Stepwise changes to a minibinder for a Legionella antitoxin-like protein

The target is the antitoxin Xre/MbcA/ParS-like toxin-binding domain-containing protein from Legionella.

Target sequence: MLSNTNKLMNYFKDPIKEIEIIRKGINPDLIESFLNDQSFVVKDVLSRLKITTSTYFAKKKDHKLLDSGSTEKFLRLISVVKNAEEILGSQEGKNWLYKKIPSLGDQIPMDLLDTEAGHRLVDQALLQIKYGIYN

Starting binder sequence: SPNEVEVKLGNEEQLEDYLAAVEKLARKMGIKISISVGRDDDGNYVVRVRIDEPNPRRVARFKKLFSFAARLVRSGVEPEEIALLFAILLS

This is the structural model for those sequences.
Amino acid sequence: MLSNTNKLMNYFKDPIKEIEIIRKGINPDLIESFLNDQSFVVKDVLSRLKITTSTYFAKKKDHKLLDSGSTEKFLRLISVVKNAEEILGSQEGKNWLYKKIPSLGDQIPMDLLDTEAGHRLVDQALLQIKYGIYN
Amino acid sequence: SPNEVEVKLGNEEQLEDYLAAVEKLARKMGIKISISVGRDDDGNYVVRVRIDEPNPRRVARFKKLFSFAARLVRSGVEPEEIALLFAILLS
């Protein structure tokens, strides 16, 4: 019998609704609240995601939604942070995101999250750790 | 109480957004909650959410999420954005 958690995870996923939210954009205050809760420095994250700081803070000041590209970058970041915490632990997951990782060509995972391809590499590296696959 | 979270909201729109987010999350996660709404001396809405769940780790997780939802609502984040965030965090 599937757990209630598994059934609810299926109900939470609505790809059409997710597309609509991404196209509309999300509130910068959601992003800032998440980053502060996880002890990330907002300006550092903006720099690594290649999001223009002045544009981001102007939208926050004017209570406007982020563009779809920035929204997607932040949603990918949230997913990676959650996965790193689950696999490695809260502090160790965050530390790993800022270390040069040999399986990623000595790149820093946080520096790869500006693109969808880089996000896939980081996700794959985390899955390799989760299942004990080391080279 | 250990199974209860208390949050404050500044107006009726925030109250409605918070209740929508919390009830949707509780229904999708299959947990039973009881909600009471009052006012404080400053005119804020005071919402108490009691979590009817025997597993203390799940209680702690939902208290954190329900508190986080209140901060997001006070910042003007829409209920559907909160739901998307929680779908990611719980996936």

Every verdict on binding here rests on how the interface rates in a predicted structure, so structures and outcomes alike are computed, not measured.

Step 1 takes the starting binder as the template and makes the change Leu85→Ala in helix 3, where the leucine rests against target Leu30 and Ile78. For this variant, we'd expect binding to be far weaker than the template's. No reliable bound arrangement emerges. Alanine probably falls well short of filling the space between these hydrophobic side chains, and Leu85 stays.

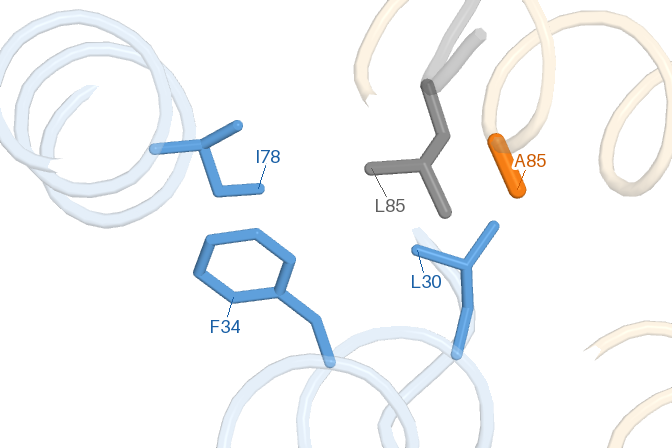
Leu85→Ala beside target Leu30, Phe34 and Ile78, with the old side chain in gray, the new one in orange and target residues in blue. Throughout, dashed lines are the polar contacts of just the one model drawn; the description keeps to bonds found in a majority of the models.

Step 2 changes the binder's neighbouring residue, Leu84→Met. This leucine contacts target Glu18, Ile21 and Leu75. Modelled in complex with the target, the variant is seemingly a much weaker binder, and its placement is uncertain. Methionine is also hydrophobic, so the site may depend on leucine's branched, less flexible shape.

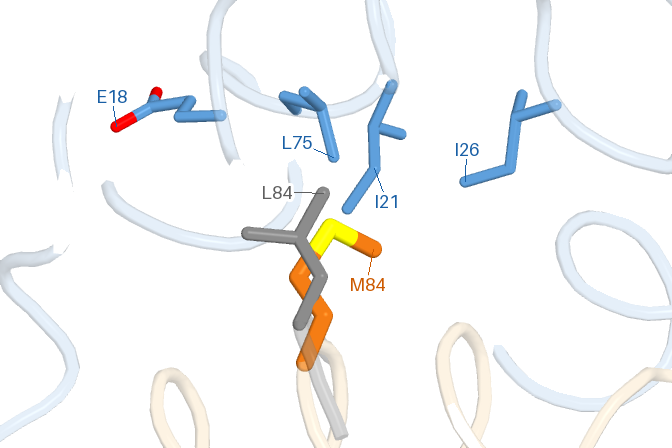
Leu84→Met among target Glu18, Ile21, Ile26 and Leu75.

Step 3 is Phe68→Leu in binder helix 2, where the ring lies against target Ser33 and Phe34. Following this change, the complex is predicted to be far less stable. The variant finds no well-defined position on the target. Leucine likely lacks the reach and broad face of the aromatic ring.

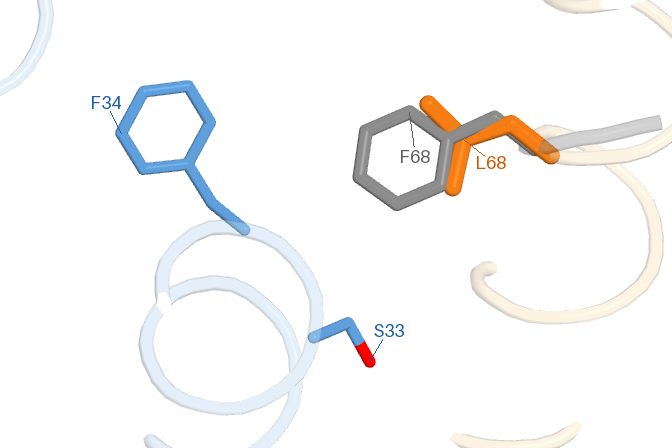
Phe68→Leu, overlaid on the template's pose, with target Ser33 and Phe34.

Step 4 makes Leu89→Pro near the end of binder helix 3, where the leucine touches target Lys82. Of the two, template and variant, the better predicted binder is the template, by a wide margin. The variant cannot be placed reliably. Proline has no backbone amide hydrogen and may distort the helix end as well as removing the leucine contact.

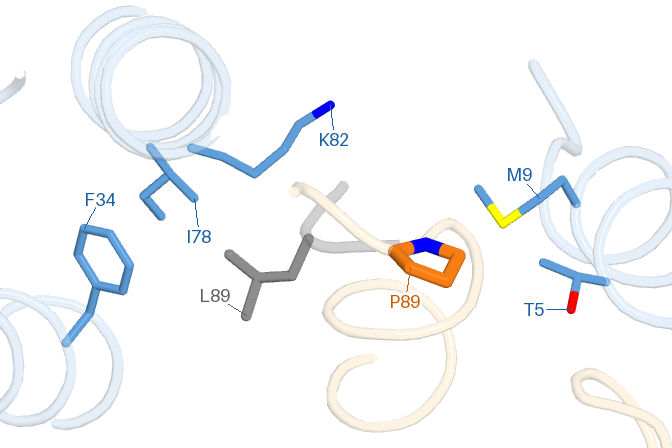
Leu89→Pro, overlaid on the template's pose, near target Phe34, Ile78 and Lys82.

Step 5 is Leu72→Asn in binder helix 2, at a residue that leans on target Leu30. We'd expect this variant to bind more strongly than the template. Asn72 keeps the Leu30 contact and adds a hydrogen bond to target Ser33, suggesting that an amide suits this border between hydrophobic and polar surface. The binder also shifts: its Lys24 meets target Leu8 and Phe12, its Phe68 reaches target Leu30, and its Met29 and Leu90 leave Phe12. That rearrangement may contribute too. The variant becomes the template.

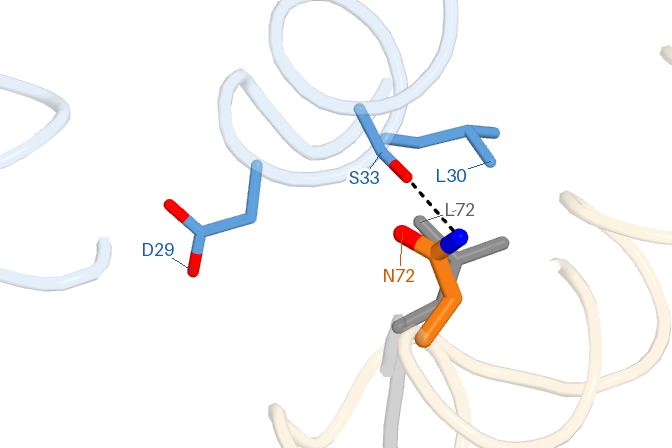
Leu72→Asn with target Asp29, Leu30 and Ser33.

Step 6 makes Ser75→Tyr in binder helix 2, where the serine now only grazes target Asp29. In the modelled complex, the variant appears to bind far more weakly. No trustworthy pose is available, but a bulky, rigid ring may be hard to accommodate beside this acidic residue.

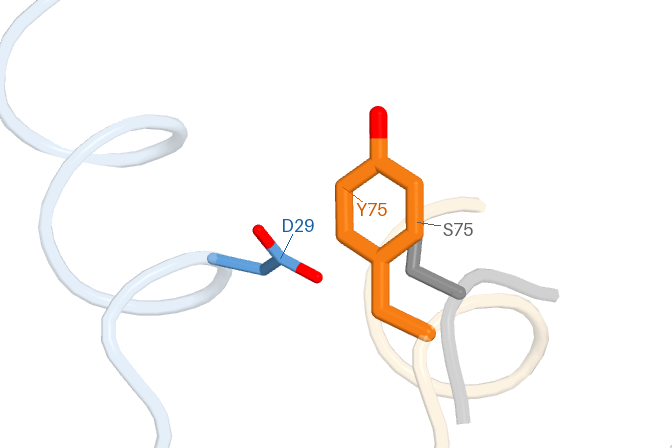
Ser75→Tyr, overlaid on the template's pose, next to target Asp29.

Step 7 is Glu81→Phe in binder helix 3. The glutamate sits against Ile26 in a target loop and hydrogen-bonds to the backbone of the adjacent Asn27. After the change, the computed complex is much less stable, with no settled geometry. Phenylalanine's side chain cannot make that hydrogen bond, which plausibly helps locate the helix on the loop.

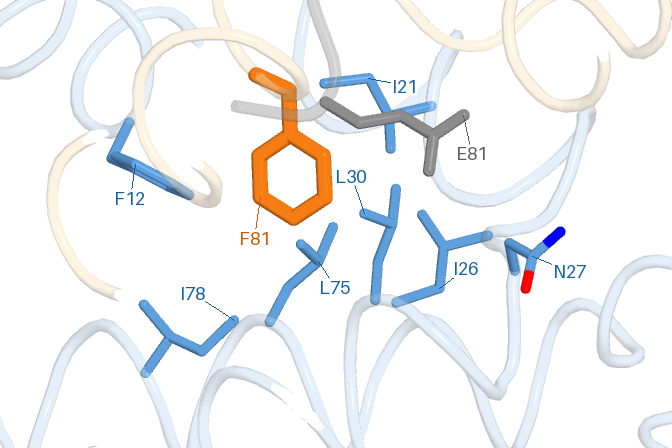
Glu81→Phe near target Ile21, Ile26, Asn27 and Leu30.

Step 8 makes Ala83→Arg, also in binder helix 3, where the alanine lightly brushes target Leu8 and Phe12. Between template and variant, the prediction strongly favors the template. The variant's contacts are unresolved, though a long, charged side chain is probably a poor match for this hydrophobic patch.

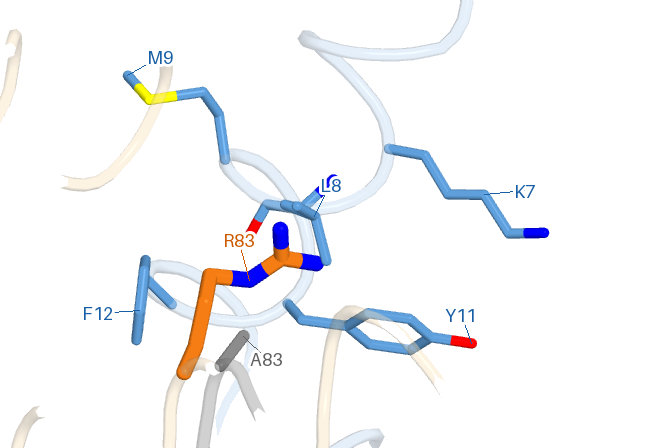
Ala83→Arg, overlaid on the template's pose, by target Leu8, Tyr11 and Phe12.

Step 9 reverses a charge in binder helix 1 with Glu16→Lys. The glutamate makes only glancing contact with target Asn4. For the lysine variant, we'd expect far weaker binding than for the template. It has no dependable pose, and so slight an original contact does not explain the size of the loss.

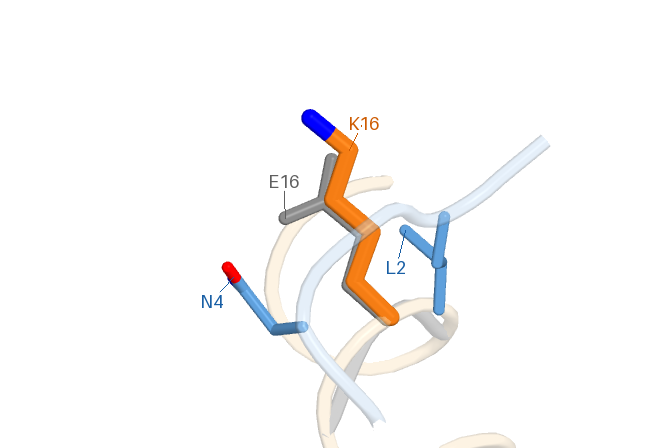
Glu16→Lys, overlaid on the template's pose, with target Leu2 and Asn4.

Step 10 is Glu23→Thr, further along binder helix 1, where the glutamate only just reaches target Thr5. Modelled with the target, this variant looks like a much weaker binder, and where it sits is unclear. The contacts offer little explanation, although threonine, branched close to the backbone, may suit the helix less well.

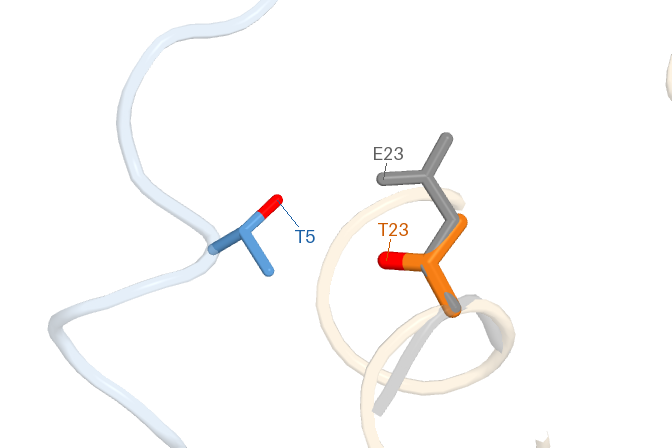
Glu23→Thr, overlaid on the template's pose, beside target Thr5.

Step 11 makes Glu81→Lys, at the binder residue that touches target Ile26 and bonds to the Asn27 backbone. Following the change, the complex is expected to be far less stable. No convincing arrangement is found. Lysine is long and polar but cannot accept a hydrogen bond as a carboxylate does, a shortcoming it shares with phenylalanine and a likely cause of both losses.

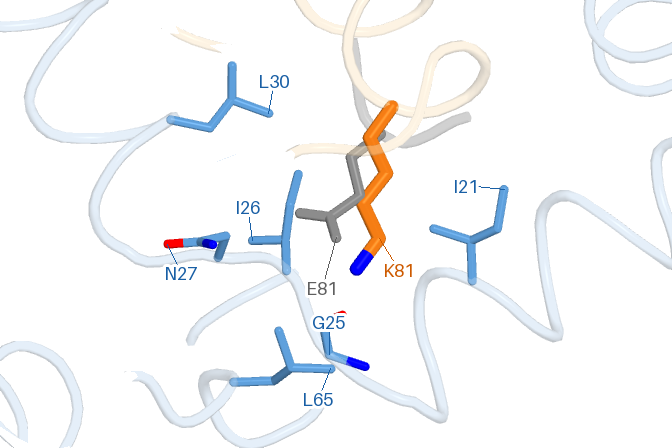
Glu81→Lys near target Gly25, Ile26, Asn27 and Leu65.

Step 12 is Glu80→Trp in binder helix 3, where the glutamate lies against target Tyr11 and Ile21. Of the two designs, the template is by far the better predicted binder. The variant's position is undetermined, and the large indole may simply crowd this part of the interface. The template still carries only Leu72→Asn.

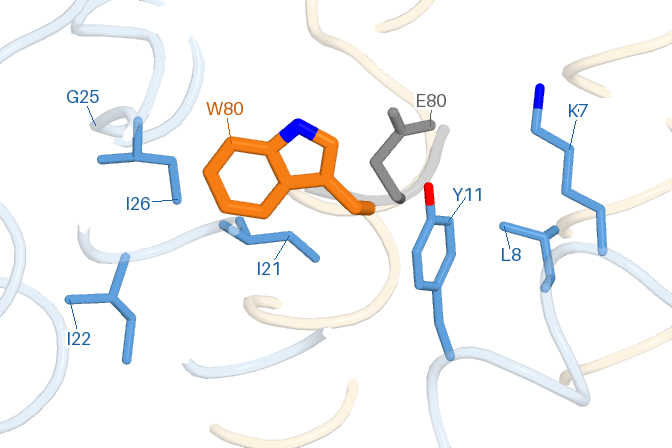
Glu80→Trp, overlaid on the template's pose, among target Leu8, Tyr11, Ile21 and Ile26.

Step 13 makes Ser75→Lys, replacing the binder serine that skims target Asp29. Here we'd expect stronger binding than the template's. Lys75 lies along Asp29 and hydrogen-bonds to target Ser33, while binder Arg71 gives up its own bond to that serine. Unlike tyrosine, lysine offers a slim, flexible chain and a positive charge, which probably suit this acidic, polar spot. The change joins Asn72 in the template.

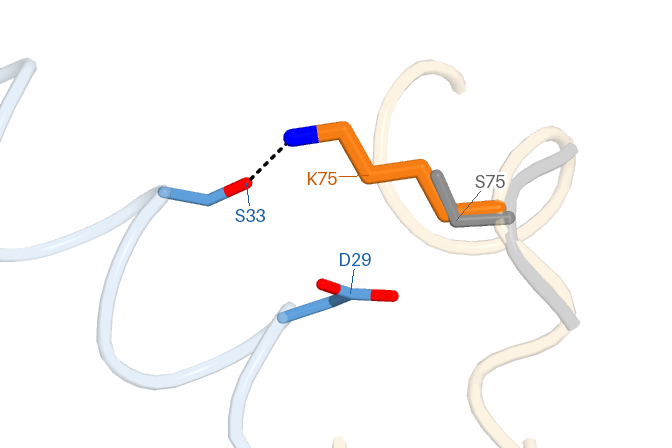
Ser75→Lys with target Asp29 and Ser33.

Step 14 is Arg71→Lys in binder helix 2, where the arginine forms a salt bridge with target Asp37. The variant, modelled on the target, is seemingly a far weaker binder. Lys71 keeps the salt bridge, but binder Lys75 loses its hydrogen bond to target Ser33. Charge alone appears insufficient, and arginine's longer reach and broader head may support the surrounding polar network. Arg71 stays.

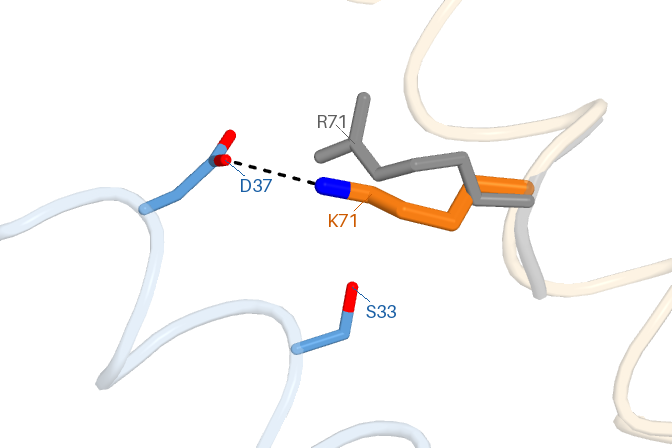
Arg71→Lys with target Ser33 and Asp37.

Step 15 makes Lys24→Ala in binder helix 1. In the current template, this lysine has no consistent contact with the target. With the change, the complex is predicted to be far more stable. Ala24 nestles against target Leu8, binder Glu23 contacts and hydrogen-bonds to target Thr5, and binder Arg27 bonds to target Asn6, although binder Leu25 leaves target Phe12. A small, helix-favoring residue likely lets the two helices settle together so that its neighbours can engage. This variant is the new template.

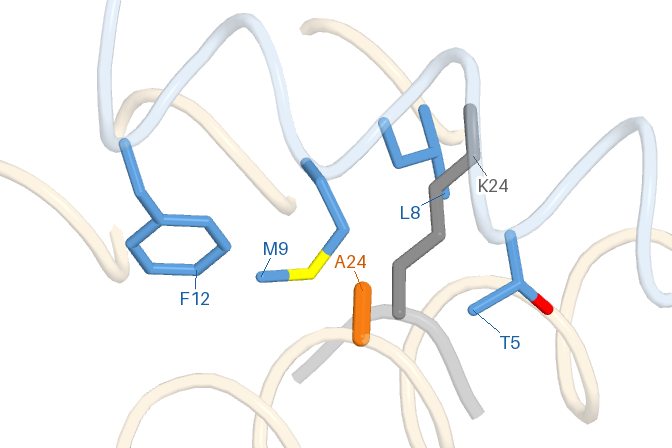
Lys24→Ala facing target Thr5, Leu8, Met9 and Phe12.

Step 16 is Arg27→Met in binder helix 1, where the arginine hydrogen-bonds to target Asn6 and rests on target Met9. Of template and variant, neither is predicted to be the clearly better binder. Met27 retains the Met9 contact without the hydrogen bond, so either that bond adds little or nonpolar packing makes up for it. The template keeps Arg27.

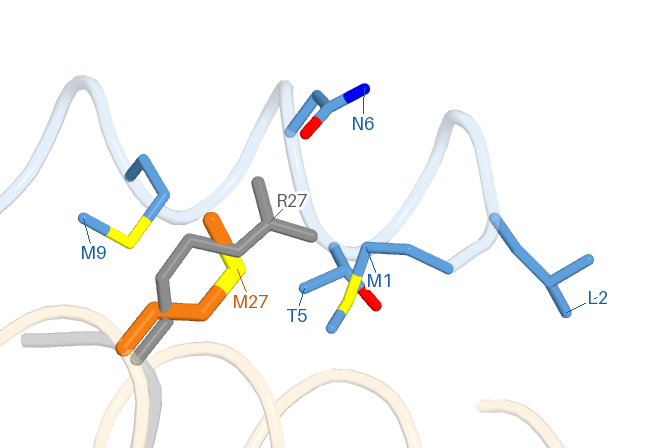
Arg27→Met near target Thr5, Asn6 and Met9.

Step 17 applies Phe68→Leu to the current template, in which the binder's ring spans target Leu30, Ser33 and Phe34. We'd expect the variant to bind far more weakly. Leu68 holds only the Ser33 contact. Binder Val77 gains contact with target Asp29, but the binder also loses the Lys75 bond to target Ser33, the Glu81 packing against target Asn27 and the Leu85 contact with target Phe34. The ring seems to brace a wider region, consistent with step 3, and it is retained.

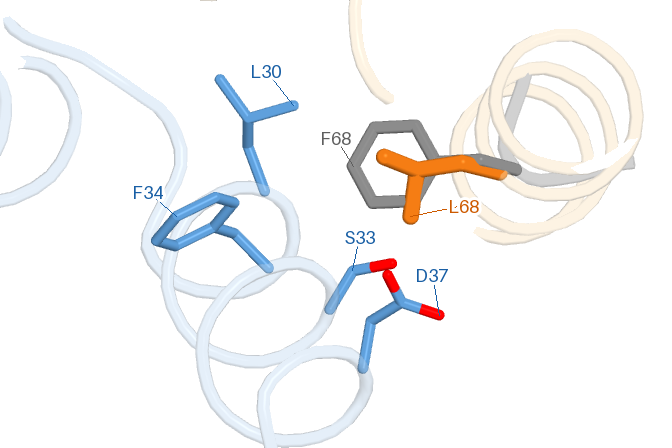
Phe68→Leu with target Leu30, Ser33, Phe34 and Asp37.

Step 18 makes Glu81→Met, where the binder glutamate touches target Ile26 and Asn27 and bonds to the latter's backbone. Following this change, the modelled complex is less stable. Met81 contacts target Lys24, Ile26, Asn27 and Leu65, binder Glu78 gains a salt bridge to target Lys24, and binder Leu89 reaches target Phe34. The backbone hydrogen bond is gone, however, and the added contacts apparently do not repay it. The change is not kept.

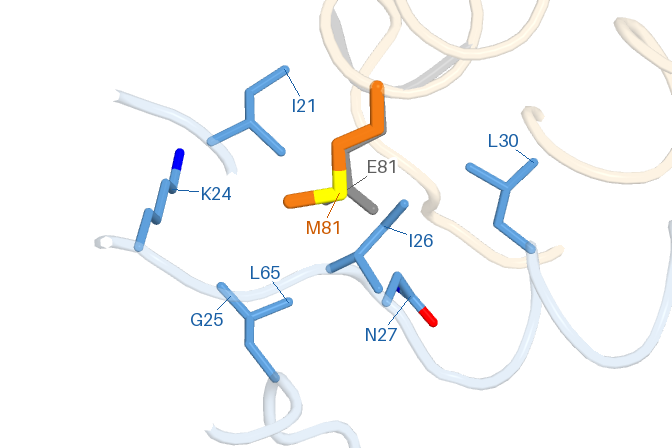
Glu81→Met among target Lys24, Ile26, Asn27 and Leu65.

The best design overall is the template from step 15, which carries Lys24→Ala, Leu72→Asn and Ser75→Lys. It is predicted to bind far better than the starting binder, and its interface is modelled with confidence.

Final binder sequence: SPNEVEVKLGNEEQLEDYLAAVEALARKMGIKISISVGRDDDGNYVVRVRIDEPNPRRVARFKKLFSFAARNVRKGVEPEEIALLFAILLS

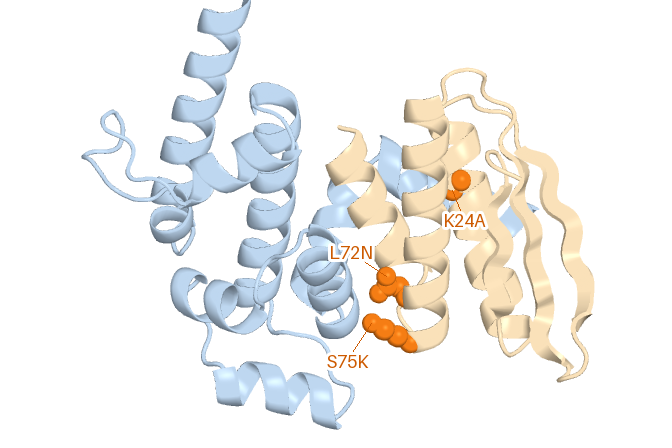
The whole final complex, with the target in pale blue, the binder in pale orange and the side chains that differ from the start as orange spheres.

Against this target, the predictions favor a closely fitted hydrophobic centre: binder Leu84 against target Ile21 and Leu75, and binder Leu85 and Phe68 against target Leu30 and Phe34. Around it they favor specific polar partners, with binder Glu81 bonding to the target's Asn27 backbone, Arg71 pairing with target Asp37, and Asn72 and Lys75 bonding to target Ser33. On binder helix 1, they prefer a small alanine at position 24 facing target Leu8, while position 27 accepts either arginine or methionine beside target Met9.

In the binder, the predictions disfavor trimming Phe68 or Leu85, replacing the Glu81 carboxylate, placing proline at 89, and introducing large rings at 75 or 80 or arginine at 83. They also prefer glutamate over lysine at 16 and over threonine at 23, for less clear reasons. Even Leu84→Met and Arg71→Lys carry large predicted costs, so side-chain shape seems to matter here alongside hydrophobicity and charge.